# Nanobody variants against a bacterial putative endonuclease

A tryptophan on a helix of the target, a putative endonuclease from bacteria, lies among side chains from the starting nanobody's CDR1, CDR2 and framework. Another tryptophan and an aspartate sit nearby, while CDR3 reaches over to one of the target's strands.

Target sequence: MTYWVYILASKPGGTLYIGVTNNLVRRVYEHREGLADGFTKRYGIKTLVYFEAHESIAVALQREKNIKHWSREWKIDLIVAGNPDWRDLYEEIVR

Starting nanobody (VHH): EVQLVESGGGLVQPGGSLTLSCAASGFLSRFQLVAWYRQAPGKKRELVAGVMKSGHTHYMDSVKGRFTISRDNAKNSVYLQMNSLRAEDTAVYYCAASYITPGGYLKEYWGQGTLVTVSS

The predicted pose of the binder on its target:
């Protein structure tokens, strides 16, 4: 089973949210539609800007914790390395 | 295809200095993150210092001001300068390098480790 570590942004260079899920499409859809109560809904953090795959839940959880503790500069570096234009990647994962 | 080999570990007295080296078999500049981790007996492996392709560095709090990470692309090498060493810095130190494929998959390479012992 694949586990996903992902990053949402409110806008390019905006507020970031890091999460983990076993169903990336469903989880991102919930964020986009305001169906996920909490921080992302309150602050309009809806755009999928980064994701990565893991085979182990333990590895995915540890990766998420590590990224959360990174400086903002490192989080942005991770995003822009593969997504320099801060494109909404949702359409790519639903194809 | 990529190999990372650490060297420079050894026994050093508290307050001393040591330079760790990590030699890469391929182009070091291809990696999004190059970092040093450490693992002490009975503890989790932890990030010590890293440098992104952008040049932005990060250090764990306990080593800030004492350790400096640097890279030499001409030699495909990464260095960790460790100053003001303390007993709690005793650990096996690992070099790691990673990048994210266009498809979103993490590729990660690890060295075998080099032991640093800080003791009287």
């Amino acid at each position: 089973m694949t586990y996903w570590v992902y990053i949402l942004a409110s806008k390019p260079g905006g507020t970031l949210y890091i999460g983990v899920t076993n169903n990336l499409v469903r989880r991102v859809y919930e964020h986009r539609e305001g169906l996920a109560d909490g921080f992302t809904k309150r602050y309009g953090i809806k755009t999928l800007v980064y994701f990565e795959a893991h085979e182990s839940i333990a590895v995915a959880l540890q990766r998420e914790k590590n990224i959360k503790h990174w400086s903002r500069e490192w989080k942005i570096d991770l995003i822009v390395a593969g997504n320099p234009d801060w494109r909404d990647l949702y359409e790519e994962i639903v194809r | 295809e990529v190999q990372l080999v650490e060297s420079g570990g050894g026994l050093v007295q508290p307050g001393g200095s040591l330079t760790l080296s990590c030699a890469a078999s391929g182009f070091l500049s291809r990696f999004q993150l190059v970092a040093w981790y450490r693992q002490a007996p009975g503890k989790k492996r932890e990030l010590v210092a890293g440098v992104m392709k952008s040049g932005h560095t990060h250090y764990m709090d306990s080593v800030k001001g004492r350790f400096t990470i640097s890279r030499d692309n001409a030699k495909n090498s990464v260095y960790l300068q460790m100053n003001s060493l303390r007993a709690e810095d005793t650990a096996v130190y690992y070099c790691a390098a990673s990048y994210i494929t266009p498809g979103g998959y993490l590729k990660e390479y690890w060295g075998q480790g080099t032991l640093v012992t800080v003791s009287s």

Numbering runs sequentially along each chain, with no antibody scheme applied, which makes the target's helical tryptophan Trp74 and its neighbours Trp70 and Asp77. All structures and effects described here come from computation, and none has been measured in an experiment. Each candidate carries one edit to the binder and is compared with the template, the best design up to that point.

## CDR3 and the target strand

Gly104→Tyr, in CDR3, is predicted to strengthen binding greatly. Glycine offers only a backbone hydrogen bond to the backbone of target Ala53. Tyrosine keeps that bond, rests against target Phe51 and hydrogen-bonds to target Glu92. The gain probably comes from adding a side chain that reaches these residues without disturbing the backbone pairing. This candidate becomes the template.

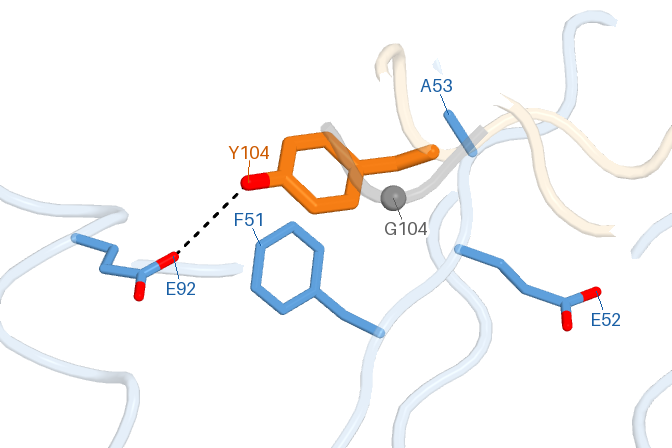
Gly104→Tyr, with the old residue in gray, the new side chain in orange and target Phe51, Glu52, Ala53 and Glu92 in blue. These views use one predicted model apiece and draw its polar contacts as dashes; the text counts only contacts that most of the models share.

## CDR1 and CDR2 around the Trp74 helix

Val51→Tyr, in CDR2, brings a large predicted loss. Neither side chain does more than graze target Trp74, but the template's hydrogen bond from binder Gln32 to the backbone of target Asp77 disappears. The effect seems indirect, with the bulky ring perhaps displacing nearby parts of the binder.

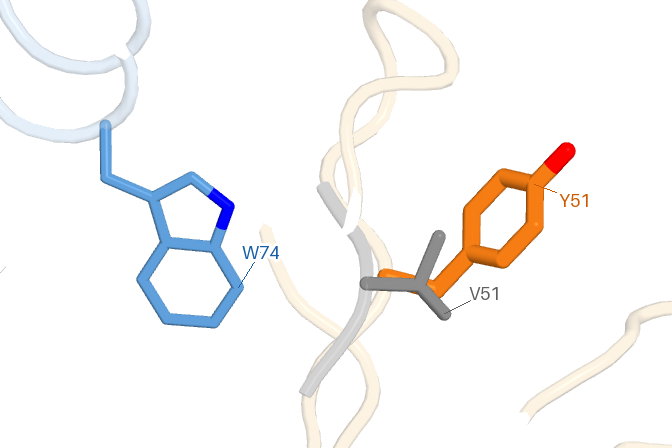
Val51→Tyr shown with target Trp74.

In CDR1, Leu33→Val comes out behind in the prediction. Leucine lies against both Trp70 and Trp74 of the target, whereas valine reaches only Trp74. Framework Leu47 also loses contact with Trp74, and a new hydrogen bond from binder His58 to the backbone of target Ser71 does not make up the difference. Valine is still hydrophobic, but appears too short to span the tryptophans.

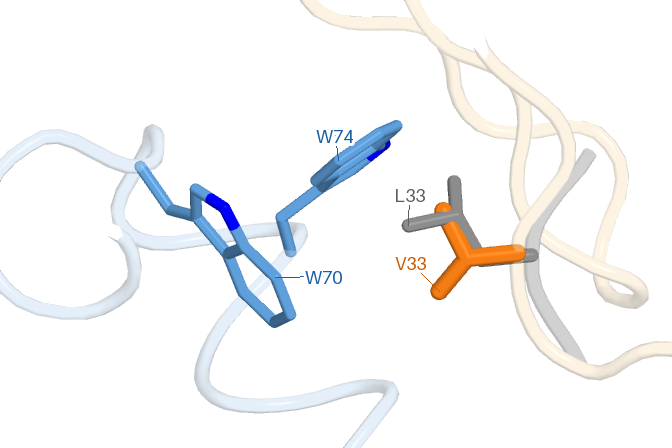
Leu33→Val beside target Trp70 and Trp74.

Next door, Gln32→Asp is predicted to weaken binding sharply. Glutamine hydrogen-bonds to the backbone of target Asp77, while aspartate finds no lasting contact with the target. The shorter side chain lacks the amide's hydrogen-bond donor and brings negative charge toward an acidic residue, and either change could contribute.

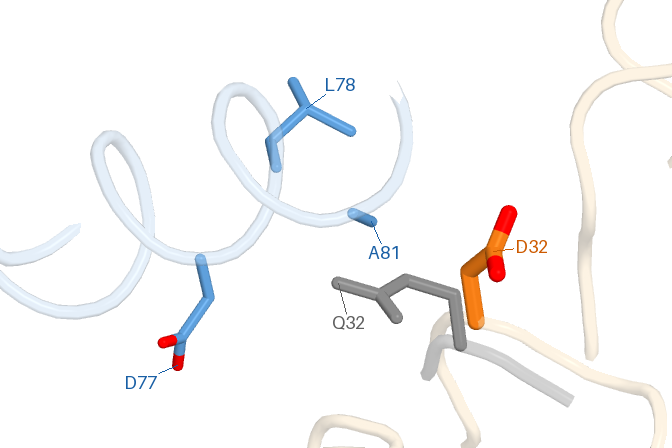
Gln32→Asp with target Asp77, Leu78 and Ala81.

The CDR2 candidate His56→Arg falls far behind in the prediction. Histidine sits against target Glu73 and Asp77, hydrogen-bonds to Asp77 and uses its backbone to bond with target Trp74. With arginine, the binder cannot be placed reliably, so there are no new contacts to interpret. A positive charge might seem suited to this acidic patch, but charge alone is apparently not enough.

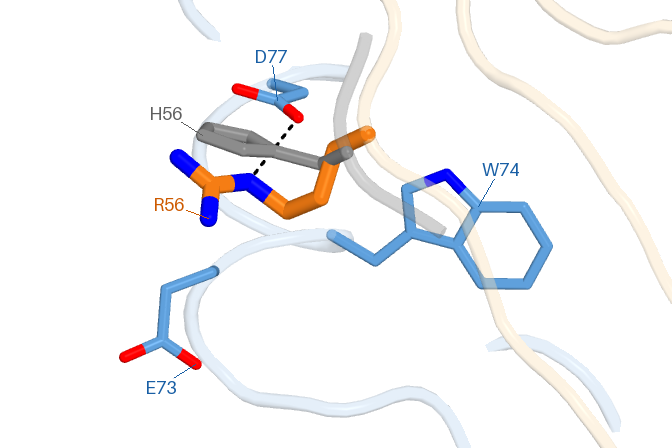
His56→Arg near target Glu73, Trp74 and Asp77.

Val51→Met, also in CDR2, gives a predicted loss. Methionine, like valine, only brushes target Trp74, and the change again appears elsewhere, as binder Leu33 comes away from target Trp70. Together with the larger loss for tyrosine, this suggests that a compact residue at position 51 helps keep neighbouring side chains in place.

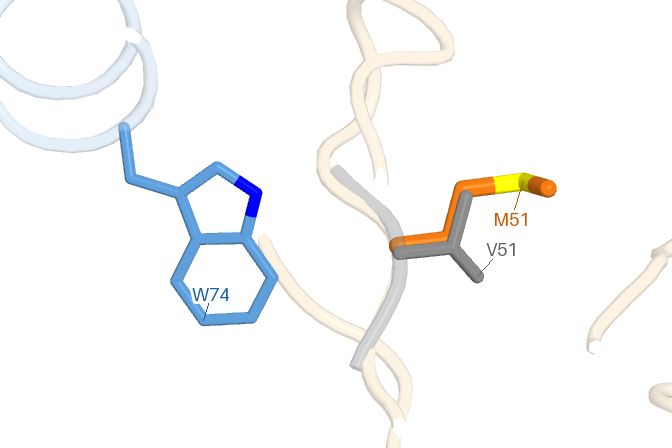
Val51→Met shown with target Trp74.

For His56→Tyr, the prediction is much weaker binding. No dependable arrangement of the complex emerges to compare with histidine's fit against target Glu73 and Asp77. Tyrosine preserves an aromatic ring, but it is larger and holds its polar group farther out, which may be a poor match for Asp77.

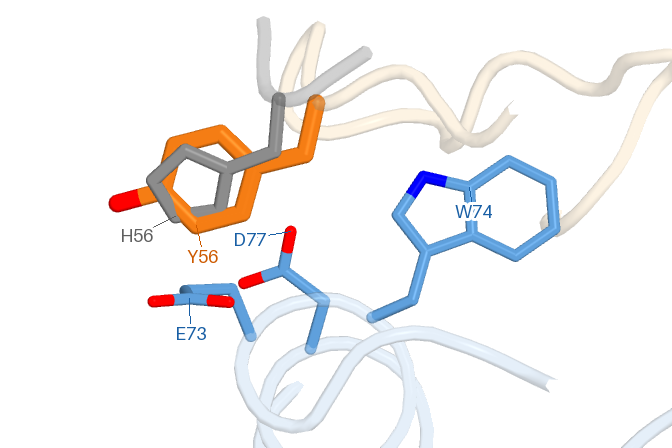
His56→Tyr alongside target Glu73, Trp74 and Asp77.

Farther along CDR2, His58→Tyr produces a large predicted loss. In this template histidine touches target Trp70 and Trp74, and tyrosine retains only Trp74. Aromatic neighbours do not guarantee good stacking, and the larger rigid ring may be unable to settle beside the loop that carries Trp70.

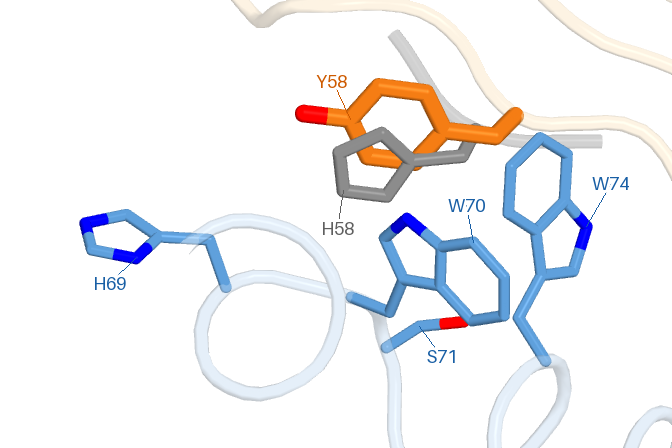
His58→Tyr with target His69, Trp70, Ser71 and Trp74.

His56→Gln is predicted to weaken binding greatly. Glutamine can often mimic histidine's hydrogen bonding, yet here the binder's placement is too uncertain to tell whether the bond to target Asp77 survives. Since arginine, tyrosine and glutamine all fare badly, the position probably depends on histidine's combination of a small flat ring and well-placed nitrogens.

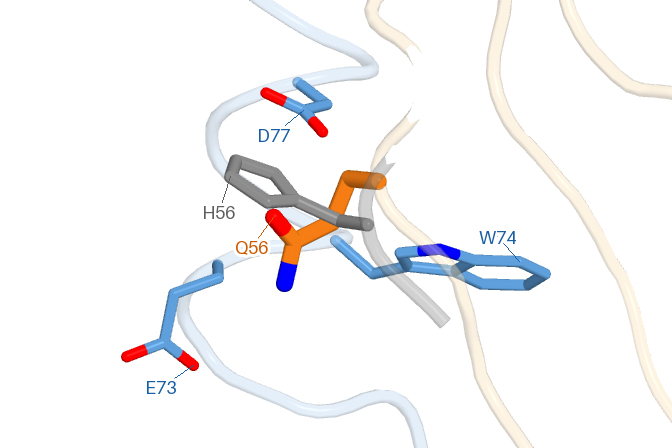
His56→Gln beside target Glu73, Trp74 and Asp77.

At the start of CDR2, Gly50→Ile comes out far behind in the prediction. Glycine makes only glancing contact with target Trp74, and the isoleucine candidate yields no trustworthy bound structure. One plausible reading is that the absence of a side chain leaves room for the tryptophan, and a branched residue crowds it.

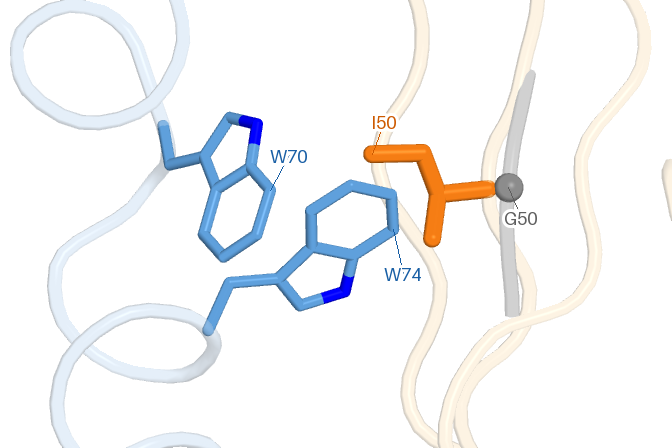
Gly50→Ile, with the variant laid onto the earlier design's pose, near target Trp70 and Trp74.

A large predicted loss follows from Ser54→Tyr, in the CDR2 loop. Serine hydrogen-bonds to target Asp77, and tyrosine trades that bond for contact with target Ala81. Binder Gln32 also loses its bond to the Asp77 backbone, as does binder Tyr104 its bond to target Glu92. Changes so far apart suggest that the whole binder shifts to accommodate the ring.

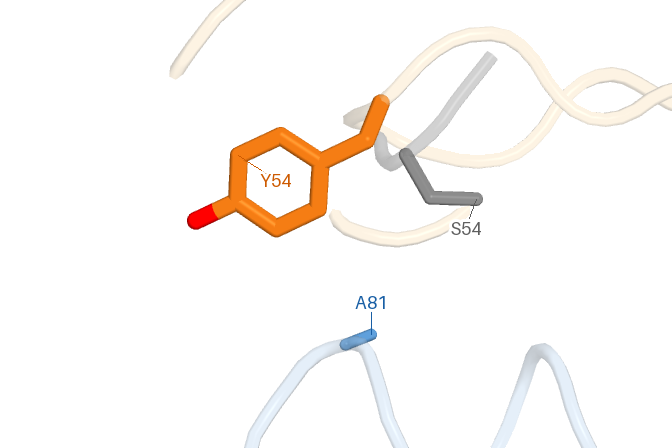
Ser54→Tyr, with the old binder laid onto the new pose, near target Ala81.

At the same position, Ser54→Met leaves predicted binding much weaker. Methionine gives up the bond to Asp77 and leans on target Val80, while binder Met52 gains contact with target Leu78. The hydrogen bonds from binder Gln32 and Tyr104 vanish again. With either replacement, added nonpolar contact seems a poor exchange for a small hydroxyl group next to the target's carboxylate.

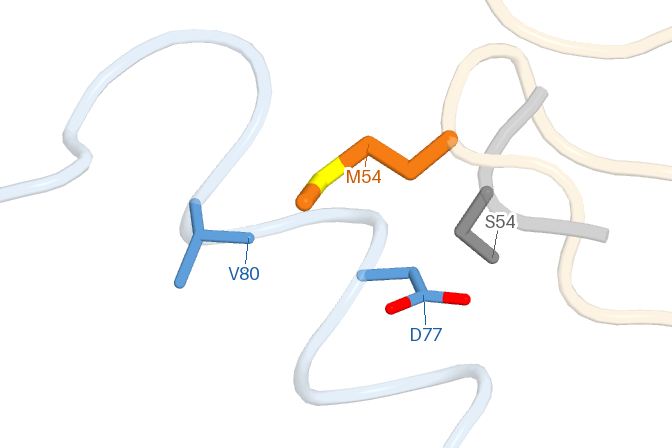
Ser54→Met with target Asp77 and Val80.

## CDR3 near Phe51 and Glu92

Back in CDR3, Tyr104→Arg is predicted to strengthen binding. Arginine preserves both the contact with target Phe51 and the backbone pairing with target Ala53, and the hydrogen bond to target Glu92 becomes a salt bridge. Its long side chain apparently supplies the packing that tyrosine offers while giving the carboxylate an oppositely charged partner. The template now carries Arg104.

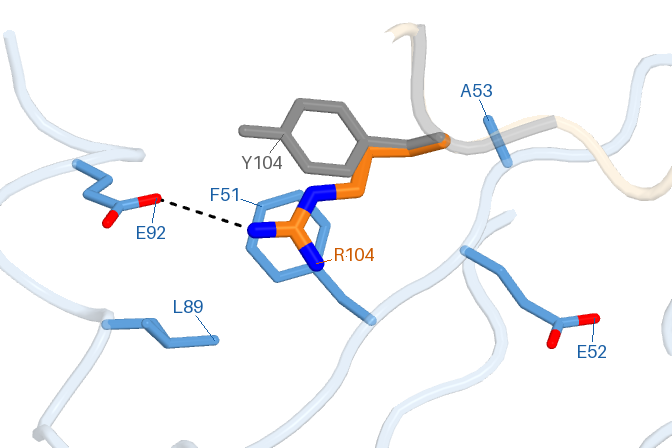
Tyr104→Arg among target Phe51, Glu52, Ala53, Leu89 and Glu92.

## CDR2 and the Trp70 loop

His58→Gln, in CDR2, comes out ahead in the prediction. In the Arg104 template, histidine rests only on target Trp74. Glutamine lies against target Trp70, Ser71 and Trp74, and hydrogen-bonds to the backbone of target His69 and Ser71 as well as to the Ser71 side chain. A slim, flexible amide can probably reach polar groups in this loop that the histidine and tyrosine rings engage less well. Gln58 joins Arg104 in the template.

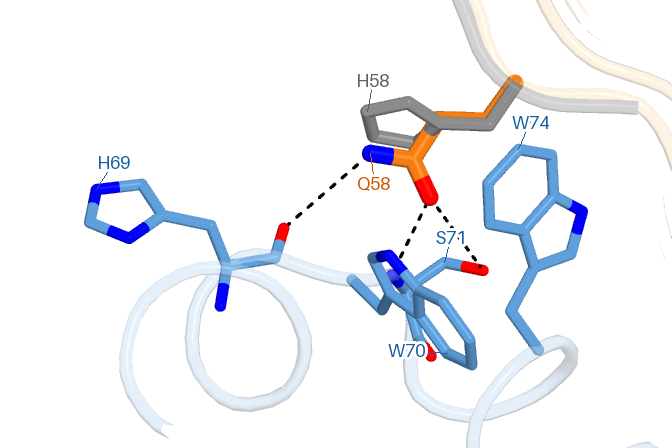
His58→Gln beside target His69, Trp70, Ser71 and Trp74.

Met52→Ile, another CDR2 edit, registers a predicted loss. Methionine stretches across target Trp70, Trp74 and Asp77, but isoleucine misses Trp70. Binder Gln32, Ser54 and His56 also lose their hydrogen bonds to Asp77. Branching close to the backbone may alter how the binder sits on the helix, so that a conservative hydrophobic swap disrupts the surrounding polar contacts.

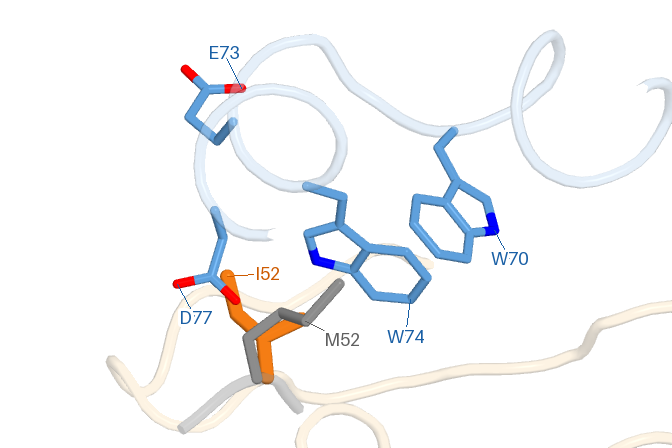
Met52→Ile with target Trp70, Glu73, Trp74 and Asp77.

## CDR3 near Ala53 and Glu55

Tyr105→Ser, in CDR3, leaves predicted binding essentially unchanged. Tyrosine contacts target Ala53 and Glu55 and hydrogen-bonds to Glu55, whereas serine merely skims Ala53. The contacts do not explain why so little changes, though they may simply contribute little. The template keeps Tyr105.

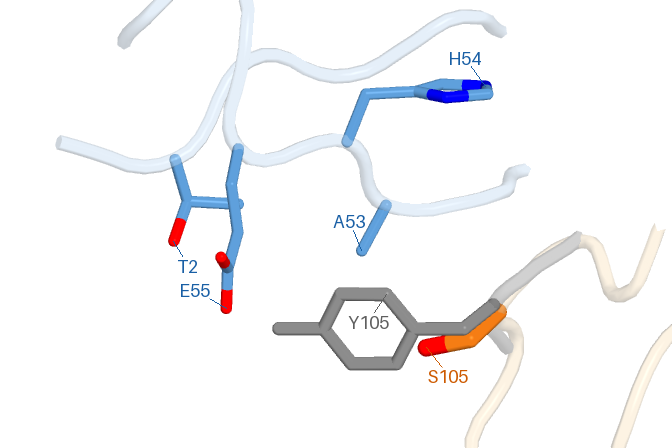
Tyr105→Ser near target Thr2, Ala53, His54 and Glu55.

## The whole interface

The best design in the series differs from the start by Gly104→Arg and His58→Gln. It is predicted to bind much more strongly than the starting nanobody, and its interface is modelled with confidence.

Final sequence: EVQLVESGGGLVQPGGSLTLSCAASGFLSRFQLVAWYRQAPGKKRELVAGVMKSGHTQYMDSVKGRFTISRDNAKNSVYLQMNSLRAEDTAVYYCAASYITPGRYLKEYWGQGTLVTVSS

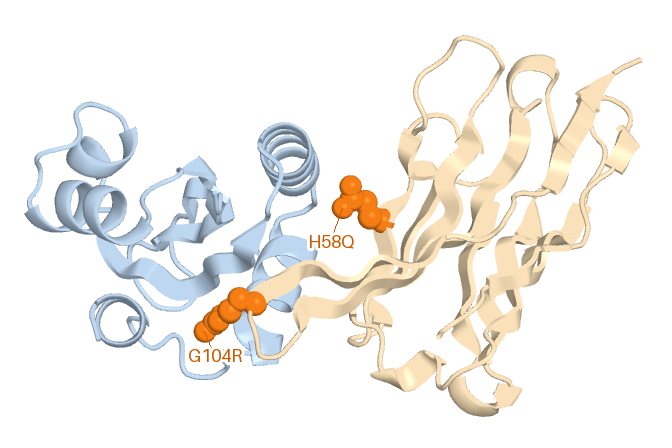
The final complex, with the target in pale blue, the binder in pale orange and the side chains that differ from the start as orange spheres.

Around target Trp70 and Trp74, the predictions favor hydrophobic side chains long enough to touch both rings, as binder Leu33 and Met52 do, with framework Leu47 also resting on Trp74. Beside them, they favor glutamine at binder position 58, where it can hydrogen-bond to the target loop. Target Asp77 is best served by a closely fitted polar group of binder residues, with Gln32 bonding to its backbone and Ser54 and His56 to its side chain.

At the target strand, the preferred residue at binder position 104 keeps the backbone bond to Ala53, covers Phe51 and offers Glu92 a positive charge. Position 105 looks more tolerant, accepting serine about as well as tyrosine.

The predictions argue against added bulk at binder positions 50, 51 and 54, the β-branched valine at 33 or isoleucine at 52, aspartate at 32, tyrosine at 58 and every tested replacement of His56. Overall, they favor a close fit of size and hydrogen bonding along the Trp74 helix, together with a long, positively charged side chain reaching from CDR3 to target Glu92.